# Substitutions in a minibinder against a thioesterase superfamily protein

The target is a thioesterase superfamily protein with the sequence: MDNGICEAVVKHDKKYDGIYESFHGGLLMTVADSISAFALLTLAGAEAKITTTDMNIRFLAACRTDVRAVARVIKHGRTLAPVAVDLYDMNNVHVAVAQVNYIILKPFNG

The starting binder has the sequence: HPGFYFKGISPKTFADAMMSFLKNEFGGENEEDMAKRLAELDPELGELFEDVYSQYEAVRDSGASEAELKKLMRSFEKFMQRRYEVLAKLFQ

Predicted starting complex, target first:
């Protein structure tokens, strides 16, 4: 995988399902936020300090399996970095689409 | 199966991004402080972070060999899966 792209598979634990007996939507949001941050940090460097400014997610289908998340940095701007995330179930059904936007702050040591 | 999947990324880039991610997510002035913060959230997270950090040091010190990277990735996967489990409990 090139820098700025990150893929992860996250386990579906039925114990924590939402009311529709599927992968909880809030947890899917957290997966998207986590994987997008990692993708950005592969470009931004070891000392980068980033913070999420906003995100949106659209749930397209119920997810009743583990989830495969793919994050792609749309643009590594000097200050702003939007990251696209696609979420799929283990049958490659597109279950959610998100965008997570970051501000790139001064480095931890700078 | 669960885990992080990368291709074309160097061991150094993965290790650096991973540590930067953990620092961004949990804060901490040093390894000991980060482990303490994580253990306050969940004792198992604290223990898993210590494993991750030990493997990170191995990658850093070995010149980032592929073998040490595989160990680091396995440790990080366990840590992240536990993190999602801890967070999932909050949605019940």
């Amino acid at each position: 995988m090139d820098n700025g792209i990150c893929e992860a598979v996250v386990k579906h634990d039925k114990k924590y399902d939402g009311i529709y007996e599927s992968f909880h939507g809030g947890l899917l949001m957290t997966v998207a936020d986590s994987i997008s941050a990692f993708a950005l940090l592969t470009l931004a460097g070891a000392e980068a300090k980033i913070t999420t400014t906003d995100m949106n997610i659209r749930f397209l289908a119920a997810c009743r399996t583990d989830v495969r998340a793919v994050a792609r940095v749309i643009k590594h701007g000097r200050t702003l970095a939007p990251v696209a995330v696609d979420l799929y179930d283990m049958n490659n059904v597109h279950v959610a689409v998100a965008q997570v936007n970051y501000i790139i702050l001064k480095p931890f040591n700078g | 199966h669960p885990g992080f999947y990368f291709k074309g990324i160097s061991p150094k880039t993965f290790a650096d991004a991973m540590m930067s991610f953990l620092k961004n997510e949990f804060g901490g002035e040093n390894e000991e402080d980060m482990a303490k913060r994580l253990a306050e959230l969940d004792p198992e997270l604290g223990e898993l972070f210590e494993d991750v950090y030990s493997q990170y040091e191995a990658v850093r010190d070995s010149g980032a060999s592929e073998a040490e990277l595989k160990k680091l990735m396995r440790s990080f996967e366990k840590f992240m899966q536990r993190r999602y489990e801890v967070l999932a409990k909050l949605f019940q």

All structures, and all judgements of whether a substitution strengthens, weakens or preserves binding, are computed rather than measured.

1. Carrying tyrosine 5 to leucine, phenylalanine 6 to methionine and alanine 17 to glutamate, the binder is predicted to bind far worse than the starting design, which is retained. Binder Ala17 sits against target Phe38, Leu41 and Thr42, whereas Glu17 meets Phe38 and Ala46, plausibly bringing an unwelcome charge to a largely nonpolar patch. On the binder's strand, Leu5 loses packing against target Glu7 and Val9, while Met6 keeps the old contacts. No single substitution can be blamed.

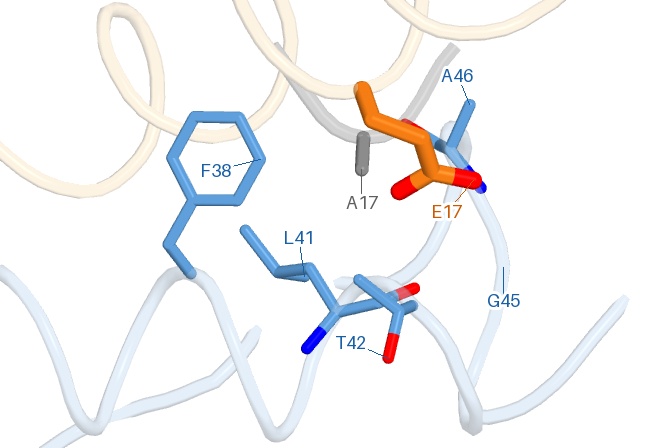
Alanine 17 to glutamate, with the old side chain gray, the new one orange, and target residues including Phe38, Leu41 and Thr42 blue. Each close-up shows one of several predicted models, with close polar atoms joined by dashes; a bond that most other predictions lack is treated as absent in the text.

2. The binder bearing histidine 1 to phenylalanine, isoleucine 9 to valine and leucine 87 to methionine is predicted to perform like the starting design. Its Phe1 gains packing against target Val9 and Met90, while the shortened loop residue at binder position 9 leaves target Thr42. Binder position 87 stays marginal. Gain and loss may cancel, or both may be unimportant, and nothing is carried forward.

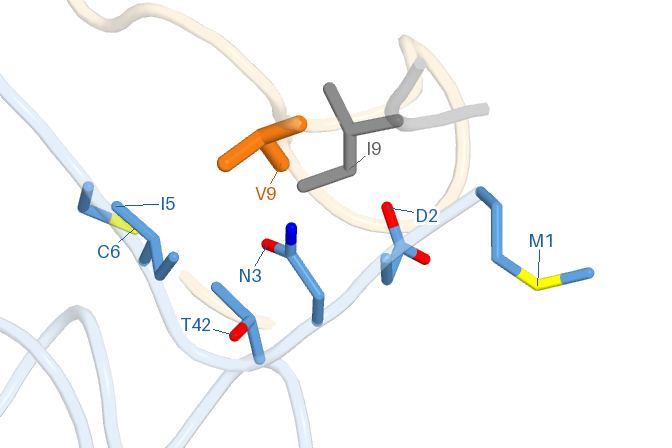
Isoleucine 9 to valine, shown with target Asp2, Cys6 and Thr42.

3. If the binder takes on glutamine 81 to glutamate, its engagement with the target is expected to be preserved. Binder Gln81, in the fourth helix, hydrogen-bonds to the backbone of target Lys11, while Glu81 finds no lasting partner. That bond seems dispensable, although a new salt bridge between binder Lys23 and target Glu47 may compensate. The starting design stands.

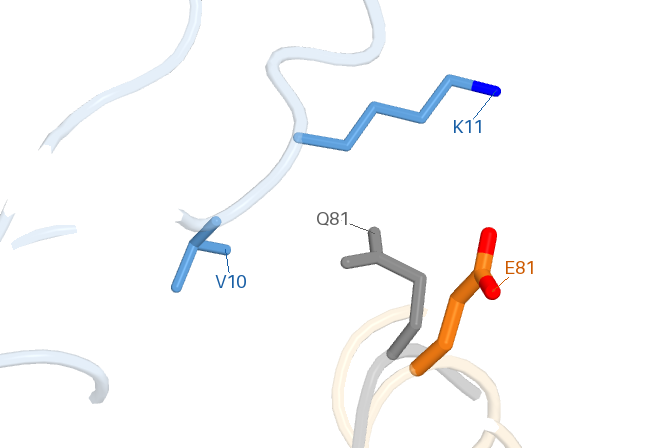
Glutamine 81 to glutamate beside target Val10 and Lys11.

4. With isoleucine 9 to aspartate and phenylalanine 76 to leucine in place, modelled binding is far weaker than for the starting design, and both are discarded. Binder Asp9 trades packing against target Thr42 for hydrogen bonds to Asn3. Binder Leu76 only grazes target Phe38, and binder Phe6 loses its hold on target Cys6 and Phe38. The polar bonds probably cannot repay this lost hydrophobic contact, though the substitutions are not separated here.

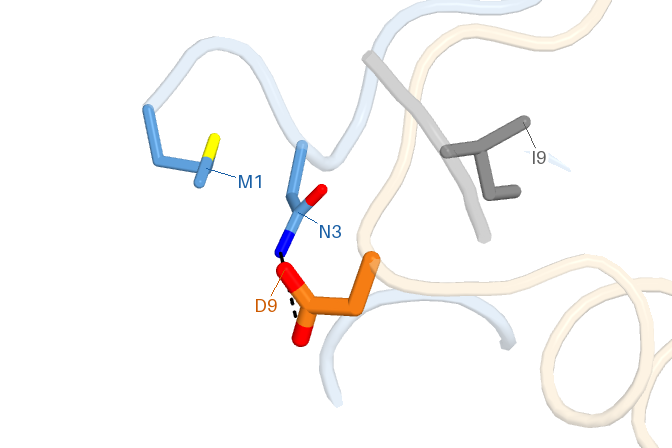
Isoleucine 9 to aspartate near target Met1 and Asn3, with the old binder laid onto the new pose.

5. Carrying glutamine 81 to tryptophan, the binder is predicted to bind better than the starting design and becomes the best design so far. The indole lies against target Lys11, replacing the hydrogen bond to its backbone. The binder's strand also changes register: its Gly3 now pairs with target Lys11 instead of Val9, and its Tyr5 with target Val9 instead of Glu7. The benefit may come from the ring's broad surface, the new pairing, or both.

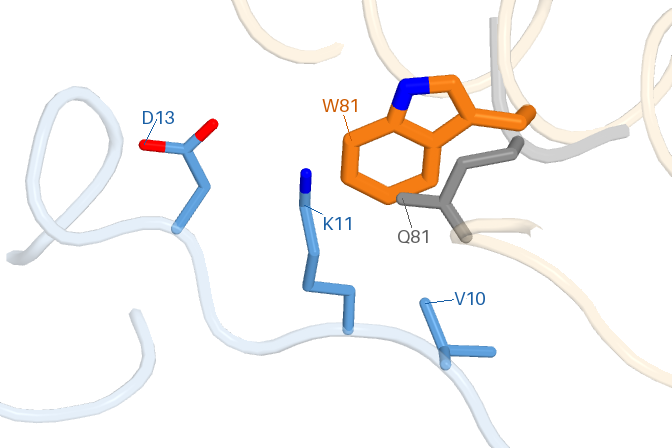
Glutamine 81 to tryptophan beside target Val10, Lys11 and Asp13.

6. The binder bearing alanine 88 to isoleucine is predicted to fall far short of the best design so far, so alanine stays. Both side chains reach from the fourth helix to target Tyr16 and Leu27, but binder Phe4 loses contact with target Ala8, and binder Tyr84 with target Phe23. The branched side chain probably crowds a site that alanine already fills, disturbing the fit elsewhere.

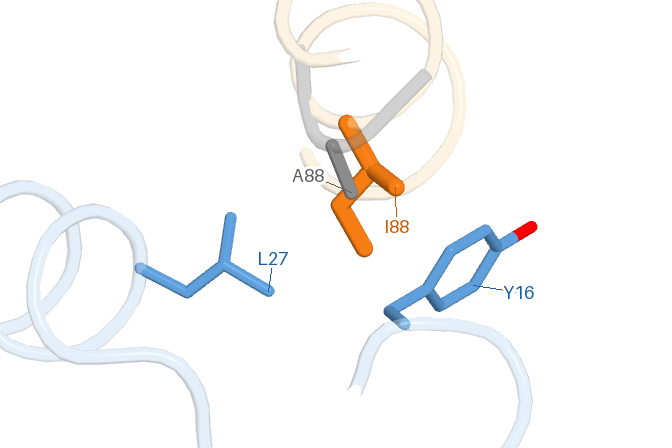
Alanine 88 to isoleucine beside target Tyr16 and Leu27.

7. If the binder takes on serine 20 to isoleucine, phenylalanine 21 to valine and glutamine 92 to aspartate, its engagement is expected to be severely impaired, and the candidate is dropped. Beforehand, binder Ser20 lies against target Leu41 and Ala46, binder Phe21 covers target Ser34, Ala37 and Phe38, and binder Gln92 meets target Lys15 and Tyr16. The candidate cannot be placed reliably on the target, so crowding at position 20 and loss of the ring at 21 remain conjectural causes.

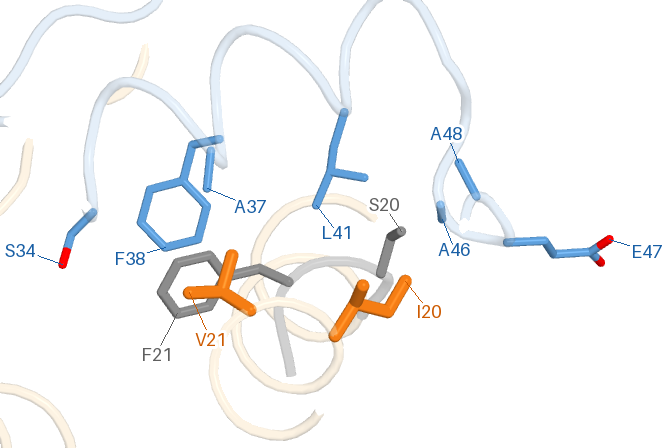
Serine 20 to isoleucine and phenylalanine 21 to valine, shown with target Ser34, Phe38, Leu41 and Ala46.

8. With phenylalanine 4 to tyrosine, phenylalanine 76 to leucine and glutamine 92 to valine in place, computed binding is about the same as for the best design so far, which is kept. Binder Tyr4 retains target Val10 and Ile35 but loses Ala8. Binder Val92 stays against target Tyr16 without bonding to the Lys15 backbone, and binder Leu76 leaves target Phe38. Tolerance of Leu76 here points toward Asp9 as the liability in candidate 4, although the backgrounds differ.

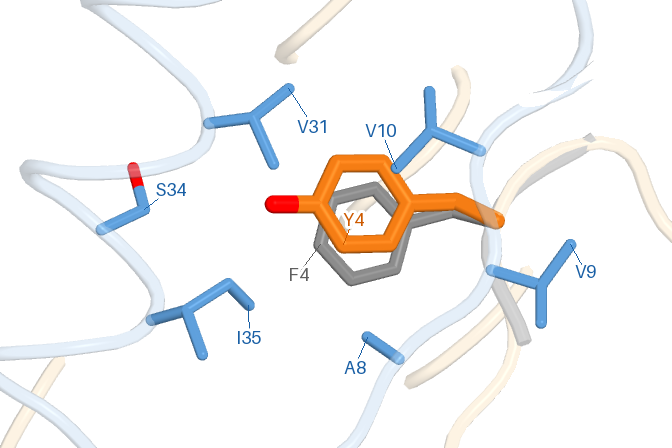
Phenylalanine 4 to tyrosine among target Ala8, Val10 and Ile35.

9. Carrying isoleucine 9 to threonine and alanine 88 to leucine, the binder is predicted to bind far worse than the best design so far, and neither is adopted. Binder Thr9 gives up packing against target Asp2. Binder Leu88 still meets target Tyr16 and Leu27, but binder Tyr84 and Glu85 lose target Phe23 and Tyr16, respectively. The resemblance to candidate 6 suggests crowding at position 88, although threonine may contribute.

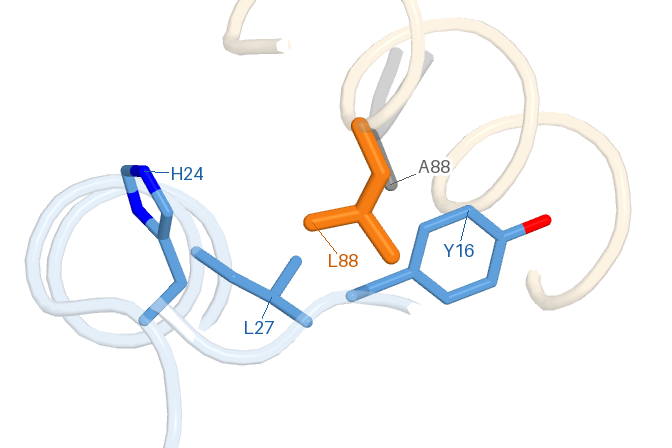
Alanine 88 to leucine beside target Tyr16, His24 and Leu27.

10. The binder bearing phenylalanine 6 to tryptophan, methionine 18 to lysine and phenylalanine 91 to tyrosine is predicted to underperform the best design so far by a wide margin, and is set aside. Before substitution, binder Phe6 rests against target Cys6 and Phe38, binder Met18 skirts that same Phe38, and binder Phe91 covers target His24, Gly26 and Leu27. No trustworthy arrangement emerges afterward. Extra bulk or charge near target Phe38 is a plausible but unconfirmed cause.

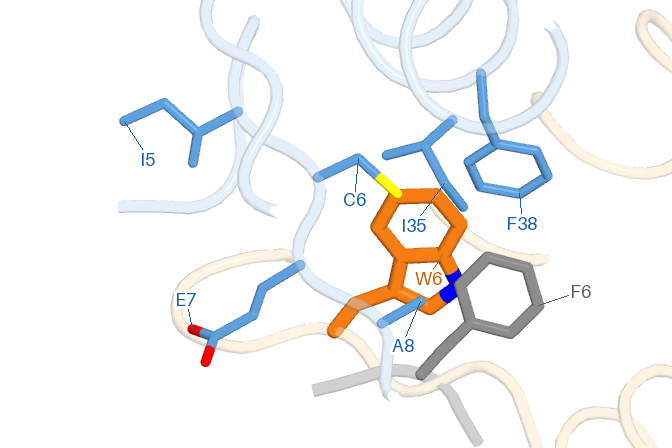
Phenylalanine 6 to tryptophan near target Cys6, Ile35 and Phe38, with the candidate laid onto the earlier design's pose.

11. If the binder takes on histidine 1 to serine, serine 20 to glycine and tyrosine 84 to leucine, its engagement is expected to be enhanced, and all three are carried forward. Binder Leu84 keeps target Leu27 and exchanges Val10 and Phe23 for Thr30. Binder Gly20 gives up serine's packing and its bond to the backbone of target Ala48, while binder Ser1 has no stable partner. Smaller side chains may let the helices settle closer, since binder Met19 now reaches target Ala46 and binder Trp81 adds target Val10 and Asp13. Credit belongs to the group.

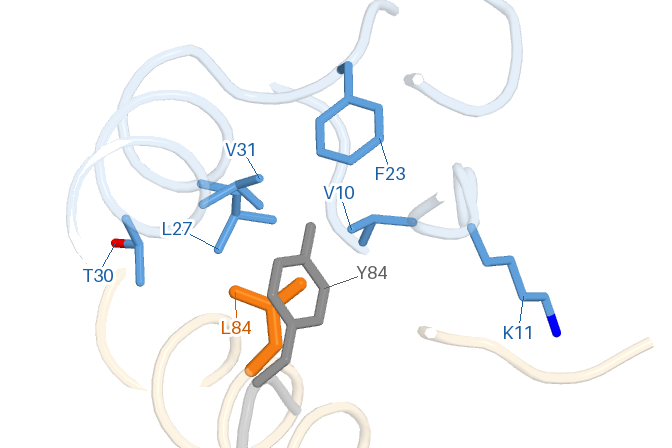
Tyrosine 84 to leucine among target Val10, Phe23, Leu27 and Thr30.

12. With lysine 7 to valine, serine 10 to asparagine and tryptophan 81 to lysine in place, predicted binding is about the same as for the best design so far, which stands. Binder Val7 keeps its backbone pairing with target Glu7 but loses target Val9, and binder Asn10 only brushes target Met1. Binder Lys81 surrenders the ring's contacts with target Val10, Lys11 and Asp13. New packing elsewhere, including binder Leu84 against target Tyr16, may compensate, so tryptophan appears replaceable in this setting.

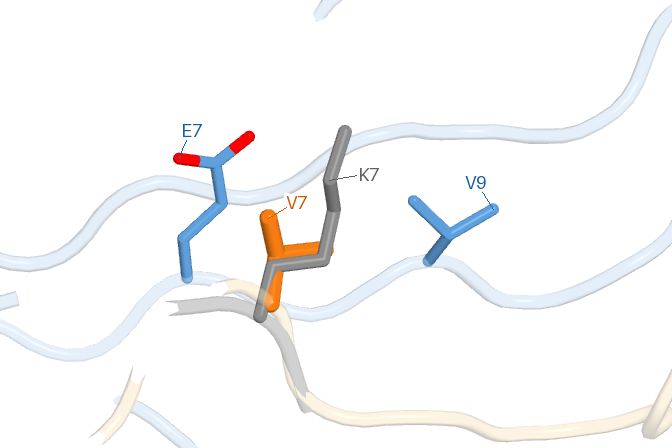
Lysine 7 to valine beside target Glu7 and Val9.

13. Carrying phenylalanine 91 to leucine, the binder is predicted to bind like the best design so far, and phenylalanine is retained. Near the end of the binder's fourth helix, Leu91 keeps target Leu27 but no longer reaches His24 or Gly26. Nonpolar contact with target Leu27 may be all this position needs.

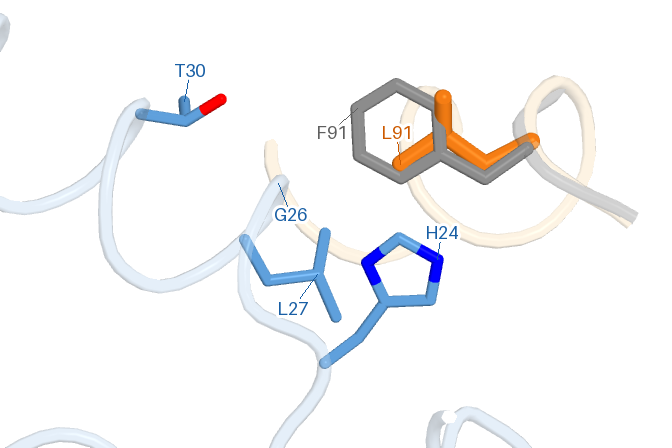
Phenylalanine 91 to leucine beside target His24, Gly26 and Leu27.

14. The binder bearing serine 10 to asparagine and methionine 18 to valine is predicted to outperform the best design so far and replaces it. In the binder's loop, Asn10 hydrogen-bonds to target Asn3, where serine had no regular partner. Binder Val18 maintains contact with target Phe38 through a compact, less flexible side chain, and binder Asp16 gains target Ala46. Either substitution could help. Asn10 appears in candidate 12 without this bond or a net gain, so any benefit from it may depend on context.

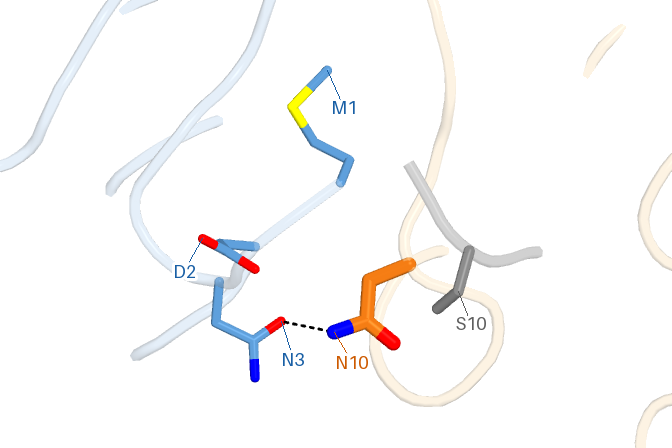
Serine 10 to asparagine near target Met1, Asp2 and Asn3.

15. If the binder takes on leucine 87 to asparagine, its engagement is expected to be unchanged, and the substitution is not kept. Either side chain merely skims target Thr30, which probably explains why a polar amide is tolerated here on the fourth helix. Added contact between binder Leu84 and target Val31 brings no evident advantage.

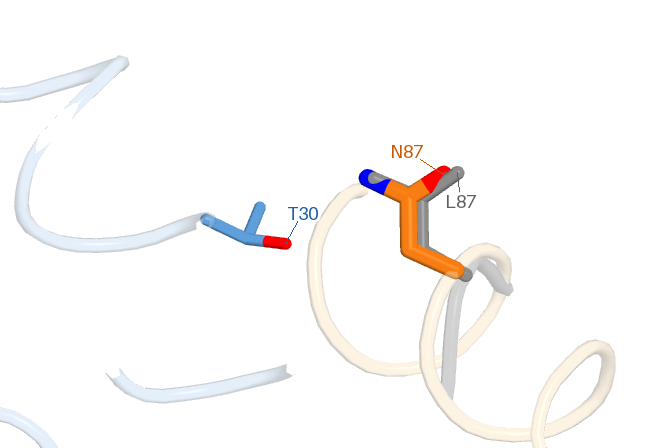
Leucine 87 to asparagine beside target Thr30.

16. With threonine 13 to valine, aspartate 16 to glutamate and phenylalanine 21 to leucine in place, modelled binding is weaker than for the best design so far, and the candidate is discarded. Lacking a hydroxyl, binder Val13 keeps its packing but loses the hydrogen bond to target Asn3. Binder Leu21 holds target Phe38 and gains Leu41, but uncovers Ser34 and Ala37. These losses apparently outweigh gains such as the bond from binder Glu16 to the backbone of target Ala46.

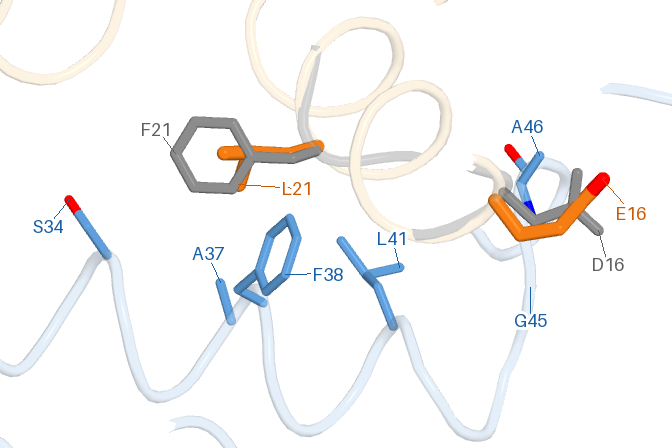
Phenylalanine 21 to leucine and aspartate 16 to glutamate, shown with target Ser34, Ala37, Phe38 and Ala46.

The best design overall is candidate 14, which differs from the start by Ser1, Asn10, Val18, Gly20, Trp81 and Leu84. It is predicted to bind far better than the starting design, through a confidently modelled interface.

Its sequence is: SPGFYFKGINPKTFADAVMGFLKNEFGGENEEDMAKRLAELDPELGELFEDVYSQYEAVRDSGASEAELKKLMRSFEKFMWRRLEVLAKLFQ

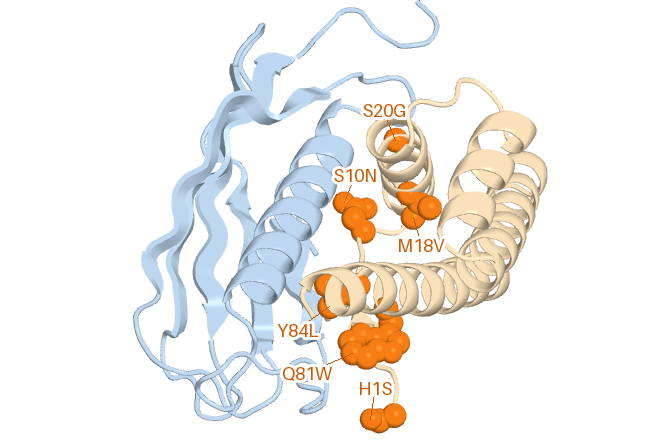
The final complex, with the target pale blue, the binder pale orange and the side chains that differ from the start as orange spheres.

The predictions favor a binder that pairs its backbone at positions 3, 5 and 7 with target Lys11, Val9 and Glu7, and sets an aromatic ring at position 4 against target Val10 and Ile35. They favor nonpolar side chains around target Phe38, supplied by binder Phe6, Phe14, Ala17, Val18 and Phe21. Polar groups border this core: binder Asn10 and Thr13 bond to target Asn3, binder Asn24 to the backbone of target Ala48 and Ile50, and binder Arg83 to target Ser34.

Along the binder's fourth helix, the preferred pattern is tryptophan over glutamine at 81, a small alanine at 88, and phenylalanine or leucine at 91. Leucine at 84 is favored together with glycine at 20 and serine at 1, while positions 76, 87 and 92 can tolerate some change. The clearest feature to avoid is added bulk at 88. On the less certain evidence of combined substitutions, the predictions also disfavor charge at binder positions 9, 17 and 18, a bulky residue at 20, and replacement of the phenylalanines at 6 and 21.